Researcher: Which surface of the target does this nanobody cover? The target is a DUF423 domain-containing protein from Mucoromycota.

Target sequence: MSQFYWKAGSILGLTSIGLAAFGSHGLAKYVDQDQTKIRNWGMAAQFQLLNAVTLLVLSSIPPNVRRIHPAVMPCIVGGTLAFSGSIYLLTLKRDQFRFLGPVTPLGGLSMMAGWAFLLV

Starting nanobody: EVQLVESGGGVVQPGRSLRLSCAASGFYSFLGVEHWVRQAPGKGLEWIGNIYFTGYTDYNPSLKSLVTISRDDSTNTLYLQMNSLRAEDTAIYYCARVSVLTLVRSGGGYNFDYWGKGTLVTVSS

Predicted complex (target, then binder):
């Protein structure tokens, strides 16, 4: 459903820009100037924005121009939420969200799978 | 292909510190999880801890106060810092890796896909 993924991409783009701004201006105080955490946060926001743009592009392609494998957009959405979402939570509340450690690389795999299904 | 080569082992006096290195090649770090494991003479394998590509670590609770795992992404080198060494820390120390695909297949269990050859640490007066 292209309208759902258009809205998903729009929300992910909007929130990624807000999260990136927080990463640049506010995050340092919360992580005691830990540059690794600031870098990880920025990476998470960047991947979120890039995949948001990808969702907007893919959801706007007419079916008569190109059929997109049904797994592409769910894998990108789910992978982005898992990858970037886990990084945000682990950065802010590591002890409470320690169980999300393996979720980050699984989200990375899901994003890769979504992009790989574009080749099908 | 993934290659893991440990170094830094040797004989060290009790109470001293030692840093082990593991040179890794062949994979992007976000596609797997790197671990340190040791095997004392006549005993089974003991998990020391892991590190994710984000730099976050988890440790064996019994070793948590004695060890620190880190990674230098520019050299793709994994480190194990061990402090206040005791005779019971004498073991062969291995670095190991589990791929994300293996984590999915095993339901979260650890079947390490790649192992180094190990480096011997002897804690002796």
């Amino acid at each position: 459903m292209s309208q759902f993924y258009w809205k998903a991409g729009s929300i992910l783009g909007l929130t990624s820009i807000g999260l990136a701004a927080f990463g640049s201006h506010g995050l340092a105080k919360y992580v005691d100037q830990d540059q690794t955490k600031i870098r990880n946060w920025g990476m998470a926001a960047q991947f979120q924005l890039l995949n948001a743009v990808t969702l907007l592009v893919l959801s706007s392609i007419p079916p008569n121009v190109r059929r997109i494998h049904p797994a592409v957009m769910p894998c990108i959405v789910g992978g982005t939420l898992a990858f970037s979402g886990s990084i945000y939570l682990l950065t802010l509340k590591r002890d409470q969200f320690r169980f999300l450690g393996p979720v980050t690389p699984l989200g990375g795999l899901s994003m890769m799978a979504g992009w790989a299904f574009l080749l099908v | 292909e993934v290659q893991l080569v440990e170094s830094g082992g040797g004989v060290v006096q009790p109470g001293r510190s030692l840093r082990l290195s593991c040179a890794a090649s062949g994979f992007y770090s976000f596609l797997g999880v790197e671990h340190w494991v040791r095997q004392a003479p006549g005993k089974g394998l003991e998990w020391i801890g892991n590190i994710y590509f984000t730099g976050y670590t988890d440790y064996n609770p019994s070793l948590k106060s004695l060890v620190t795992i880190s990674r230098d992404d520019s050299t793709n080198t994994l480190y194990l810092q061990m402090n206040s060494l005791r005779a019971e820390d004498t073991a062969i120390y291995y670095c190991a890796r589990v791929s994300v695909l293996t984590l999915v297949r095993s339901g979260g269990g650890y079947n390490f896909d790649y192992w180094g050859k190990g480096t011997l640490v002897t804690v002796s007066s």

Modeller: It covers a helical surface, with a nonpolar stretch running from target G101 to M112 and a polar region around N40, R94 and R98. All structures and binding effects here are predictions, not measurements. Numbering is sequential along each chain, with no antibody scheme.

Researcher: What do the binder substitutions F30Y, T57D and V100Y do?

Modeller: F30 rests on target M112, T57 makes backbone hydrogen bonds with target R94 and R98, and V100 meets target P105, L106 and L109. The mutant ranks worse than the start. It has no reliable pose, but tyrosine's hydroxyl may suit those nonpolar partners poorly.

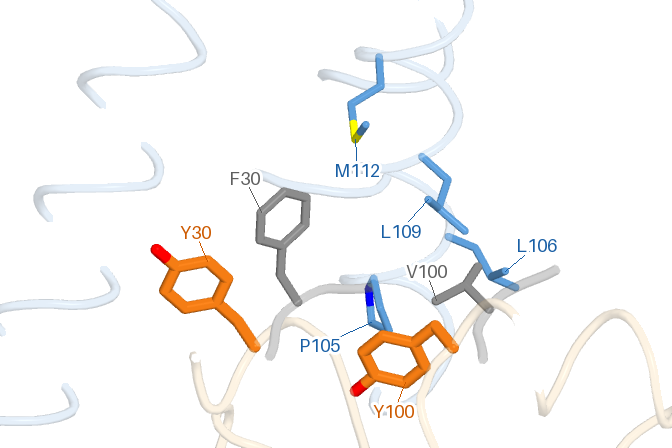
V100Y and F30Y near target P105, L106, L109 and M112, with old side chains gray, new ones orange and the target blue. In every panel, a dashed line is a polar contact in that particular model; some don't hold up in repeat predictions, and the text doesn't count them.

Researcher: And L31I with V104M?

Modeller: L31 contacts target M112, while V104 grazes target L106. Predicted affinity falls. The binder's placement is uncertain, so contacts offer no explanation.

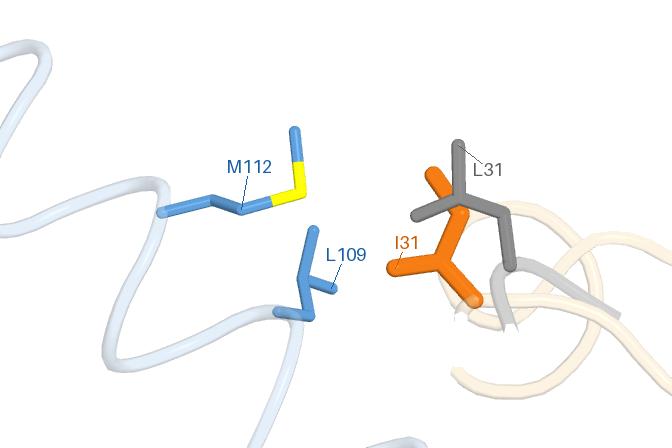
L31I beside target L109 and M112.

Researcher: What about F53V, T57S and D58S?

Modeller: In CDR2, F53 lies against target M43, F83, T104 and P105. T57 bonds to the two target arginines, and D58 forms salt bridges with both. The modelled interaction gets weaker, and no clear pose emerges. Losing a broad ring and a negative charge plausibly contributes.

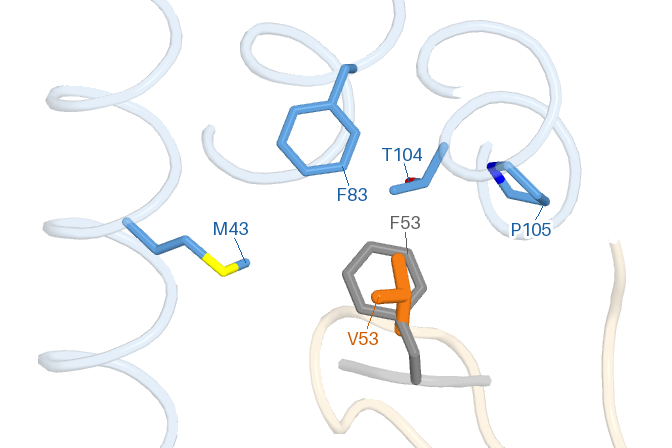
F53V among target M43, F83, T104 and P105.

Researcher: How do L31W, T54L and Y56W fare?

Modeller: L31 touches target M112. T54 meets target I87 and makes a backbone hydrogen bond with N40. Y56 contacts target K37, L90 and R94 and hydrogen-bonds to T91. This mutant is less likely to bind, by the model. Its pose is unresolved, though three larger side chains could crowd the interface.

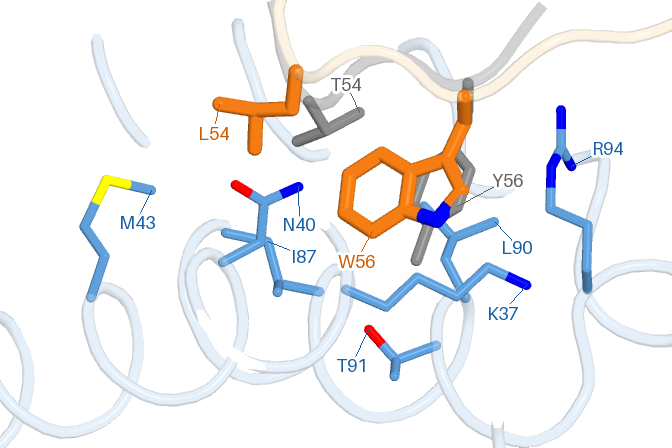
Y56W and T54L near target K37, N40, I87, L90 and T91.

Researcher: And V33S with T54D?

Modeller: V33 has no stable target contact, and T54 sits against target N40 and I87. Predicted binding is reduced, with no dependable placement. A charge beside isoleucine may be costly.

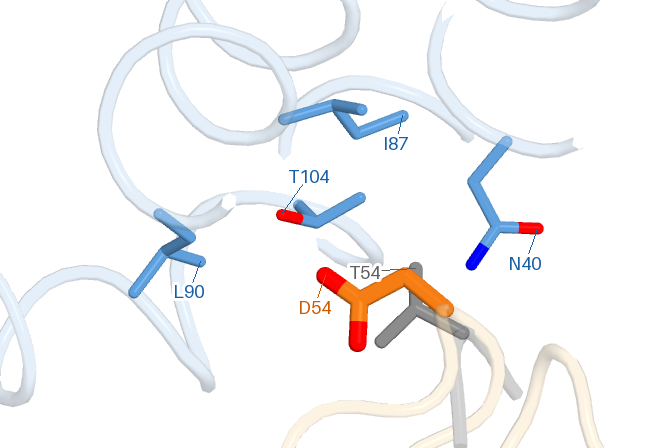
T54D near target N40, I87, L90 and T104.

Researcher: What happens with T57A and D58E?

Modeller: Both original residues engage target R94 and R98. The pair ranks worse and lacks a trustworthy pose. Glutamate keeps the charge, so its extra length or the loss of threonine may matter.

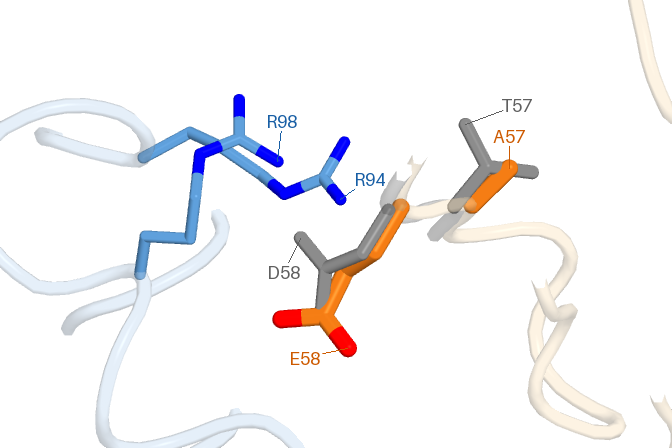
D58E and T57A overlaid on the earlier pose, with target R94 and R98.

Researcher: And F30Y with F53M?

Modeller: F30 meets target M112, and F53 covers the target patch around F83 and P105. Predicted affinity falls. The model settles on no arrangement, so a preference for plain phenyl rings is only an inference.

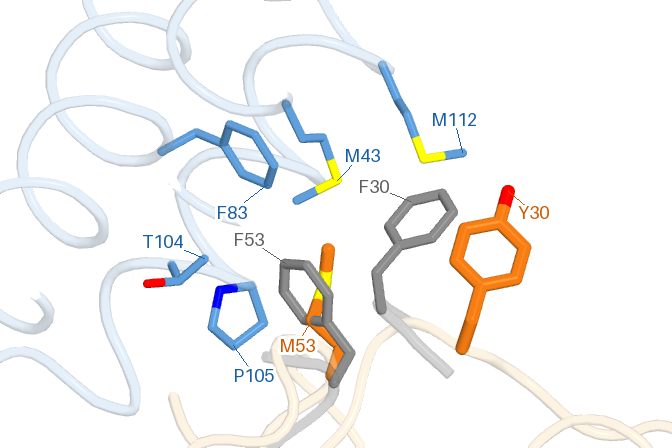
F53M and F30Y near target M43, F83, P105 and M112.

Researcher: What of T54F and Y110L?

Modeller: T54 touches target N40 and I87, while Y110 has no consistent target partner. The modelled interaction weakens, leaving the start as the current lead. The new contacts are uncertain, and the cause is unclear.

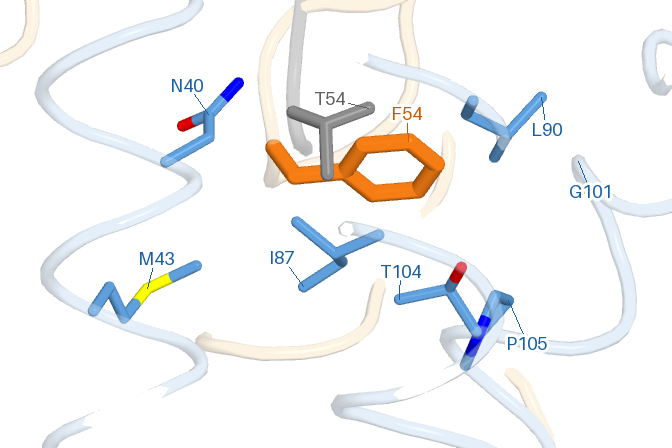
T54F near target N40, I87, L90 and T104.

Researcher: What do G32Y and Y52A do?

Modeller: G32 makes no lasting target contact, and Y52 lies over target G101 and P102. Predicted affinity rises sharply, and this becomes the current lead. Neither new residue holds a steady contact. Elsewhere, F30 gains target P105 and Y56 gains packing and a hydrogen bond with target N40, while F53 and T54 lose target F83 and I87 respectively. Replacing flexible glycine may stabilize CDR1, but neither substitution is tested alone.

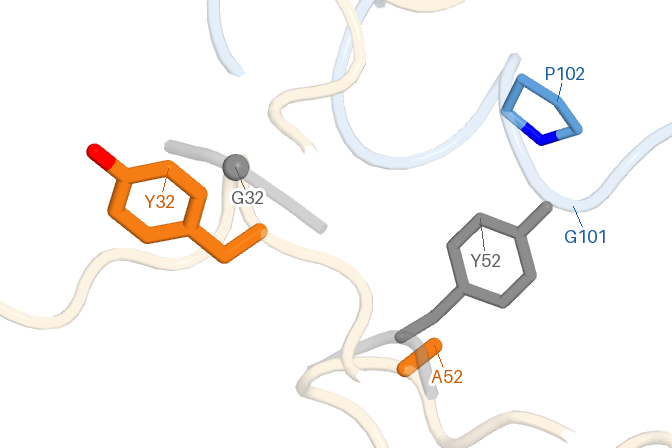
Y52A and G32Y with target G101 and P102.

Researcher: From there, what about V33S, E34D and A52Y?

Modeller: None of the three outgoing residues contacts the target steadily. The mutant ranks far better and takes over as the current lead, keeping G32Y. The restored Y52 covers target G101 and P102, while S33 and D34 have no steady partners there.

Binder Y59 gains a backbone hydrogen bond with target R98, framework K64 a salt bridge with target D95, and V104 packing against target L106. Target R94 loses its backbone bond with T57 and its salt bridge with D58. Glycine and proline offer a good seat for a ring, and the CDR1 substitutions may adjust the loop, but their shares cannot be separated.

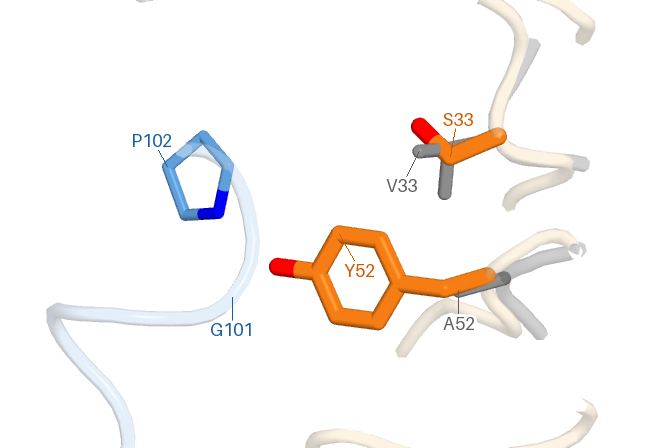
A52Y and V33S with target G101 and P102.

Researcher: How do F30I, Y56Q and T57Y compare?

Modeller: F30 now spans target P105, G108, L109 and M112. Y56 lies along target K37 and L90 and hydrogen-bonds to N40 and T91, while T57 hydrogen-bonds to target R94. Predicted binding is greatly reduced, without a credible pose. Removing two well-connected rings could explain it, as could added bulk at 57.

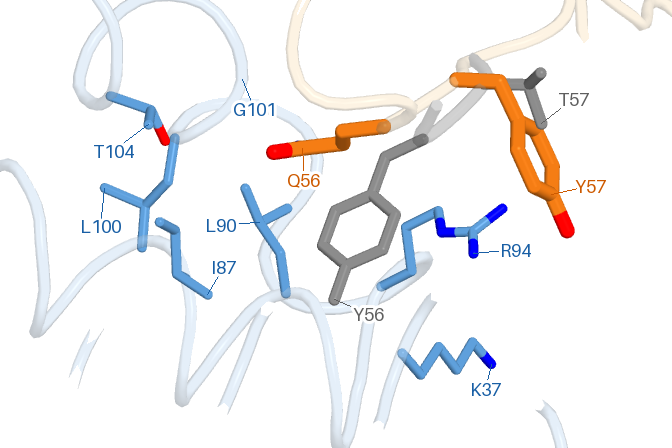
Y56Q and T57Y overlaid on the earlier pose, near target K37, L90 and R94.

Researcher: And T57I with V104I?

Modeller: T57 bonds to target R94, and V104 rests on target L106. The mutant ranks worse. I104 keeps its partner, but I57 only brushes the arginine, and Y56 loses target K37 and N40. Losing threonine's hydroxyl may loosen this polar region.

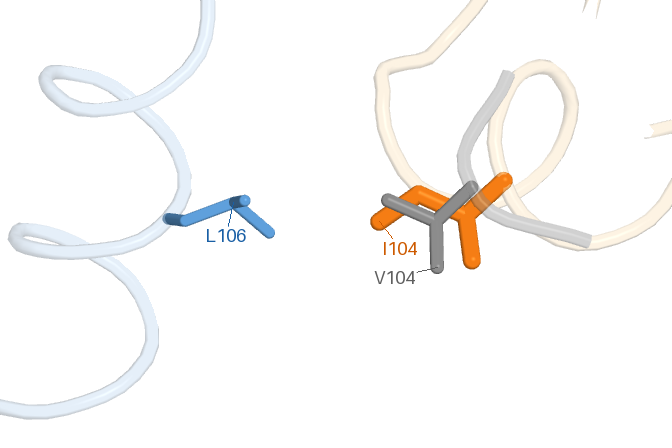
V104I beside target L106.

Researcher: What about F53M, T54D and L101R?

Modeller: F53 contacts target F83, T104 and P105, T54 meets target N40, and L101 meets target L109. Predicted affinity falls steeply. No pose is reliable, but a lost ring and two new charges, one replacing a leucine in a nonpolar contact, are plausible costs.

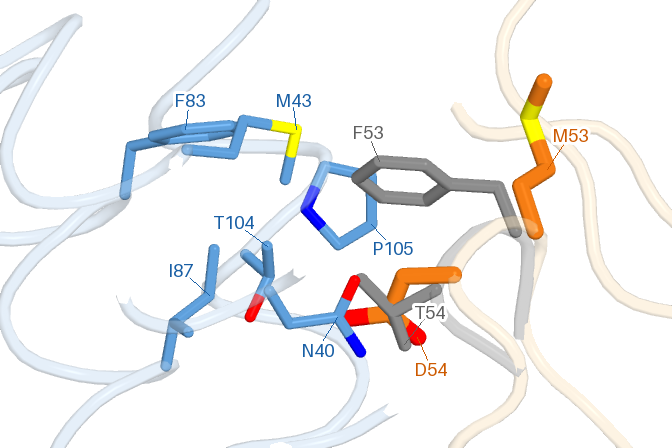
F53M and T54D overlaid on the earlier pose, near target N40, F83, T104 and P105.

Researcher: And F30M, Y52T and Y59Q?

Modeller: F30 covers the target's nonpolar stretch, Y52 sits on target G101 and P102, and Y59 has its backbone bond with target R98. By the model, this mutant is much less likely to bind. Its placement is unresolved. A backbone bond need not depend on the side chain, so lost aromatic packing seems the likelier cause.

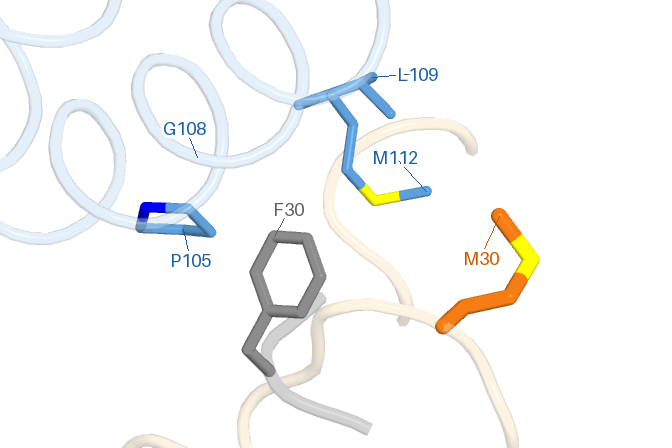
F30M overlaid on the earlier pose, with target P105, G108, L109 and M112.

Researcher: What comes of F30I, Y52K and L101I?

Modeller: F30 and L101 share target L109, and Y52 covers target G101 and P102. The modelled interaction gets far weaker, with no convincing pose. Lysine would find no countercharge on glycine or proline, and the isoleucines may fit differently.

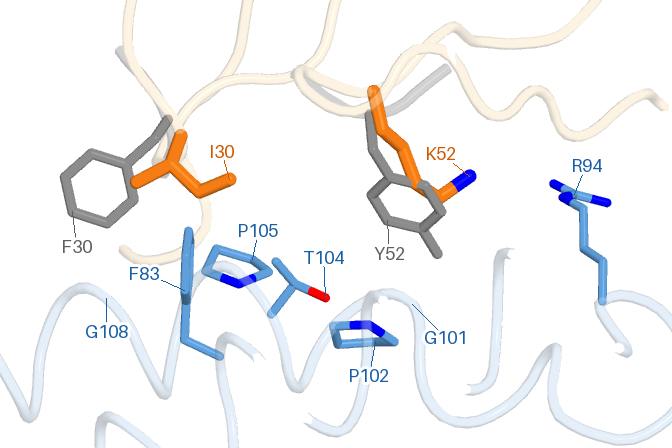
F30I and Y52K near target G101, P102, P105 and G108.

Researcher: And Y52L with T57D?

Modeller: Y52 touches target G101 and P102, and T57 bonds to target R94. This ranks far worse. D57 forms a backbone bond and a salt bridge with that arginine, but L52 reaches only the glycine. Binder T54, Y56 and D58 also lose packing against target N40, T91 and R98 respectively. The added salt bridge apparently cannot offset the lost packing.

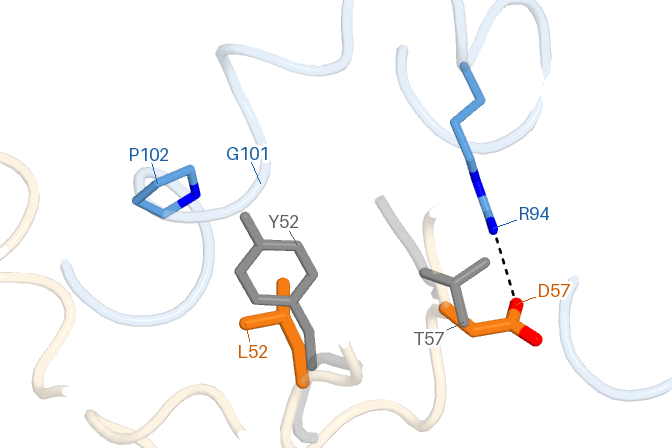
Y52L and T57D with target R94, G101 and P102.

Researcher: How about Y52F, T54F and G108S?

Modeller: Y52 rests on the same glycine and proline, T54 contacts target N40, and binder G108 has no regular partner. Predicted binding is reduced. Both phenylalanines keep the old contacts, and F54 adds target I87, L90 and T104. Y56 gains target G101 but loses K37 and N40, so bulk at 54 may displace it.

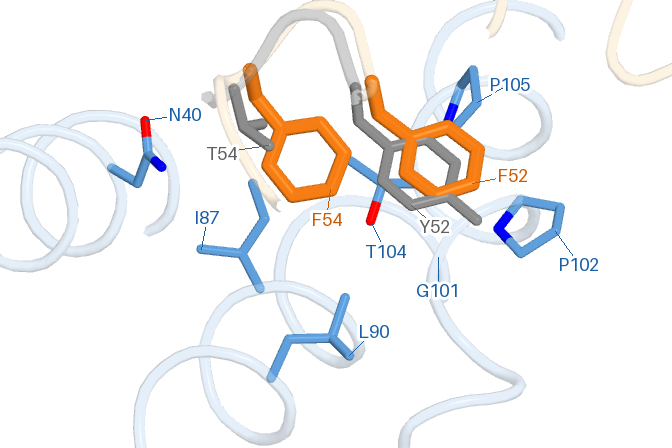
T54F and Y52F near target N40, I87, L90, G101 and P102.

Researcher: And L31D, Y52H and V100I?

Modeller: L31 contacts target P105 and L109, Y52 covers target G101 and P102, and V100 meets target P102, P105 and L106. Predicted affinity falls a long way. The pose is uncertain, though aspartate against a nonpolar surface is a likely contributor.

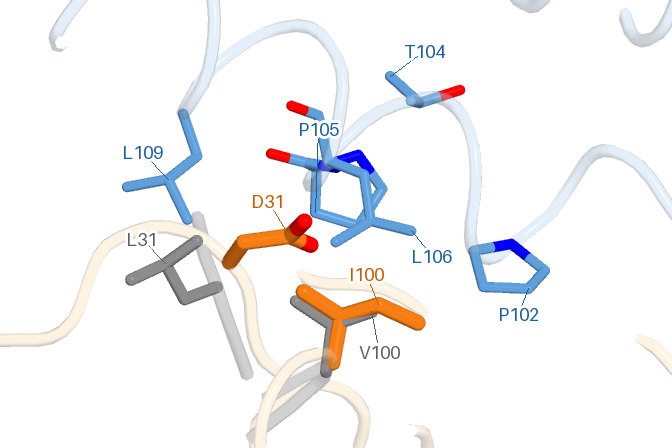
V100I and L31D overlaid on the earlier pose, near target P102, P105, L106 and L109.

Researcher: Which design ranks best overall?

Modeller: The one carrying G32Y, V33S and E34D, with tyrosine back at 52. It ranks far better than the start, and its predicted interface is confident.

Its sequence is: EVQLVESGGGVVQPGRSLRLSCAASGFYSFLYSDHWVRQAPGKGLEWIGNIYFTGYTDYNPSLKSLVTISRDDSTNTLYLQMNSLRAEDTAIYYCARVSVLTLVRSGGGYNFDYWGKGTLVTVSS

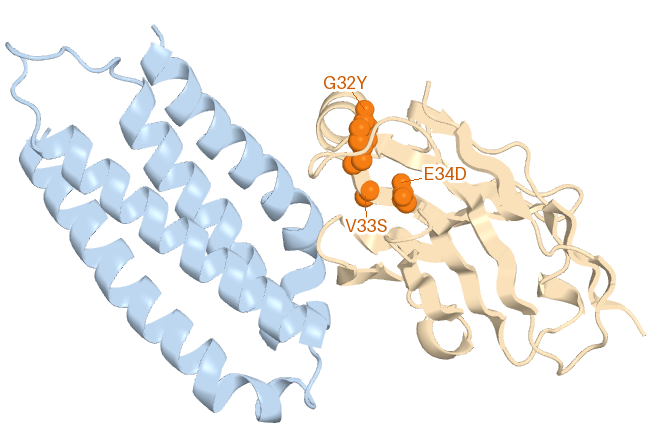
The whole final complex, with the target pale blue, the binder pale orange and side chains that differ from the start as orange spheres.

Researcher: So what does this target want from a binder?

Modeller: The predictions favor nonpolar side chains over the target's stretch from G101 to M112: binder F30, L31, F53, V100, L101 and V104, plus the ring of Y52. The target's polar region suits hydrogen bonds from binder T54, Y56, T57 and Y59, an acid at 58 facing target R98, and a base at 64 facing target D95. They also favor binder Y32, S33 and D34 together, perhaps for loop shape.

They lean against new charges on the nonpolar stretch, bulk at 54 or 57, and replacing the rings at 30, 53 or 56. Every mutant combines substitutions, so each single-position preference remains an inference.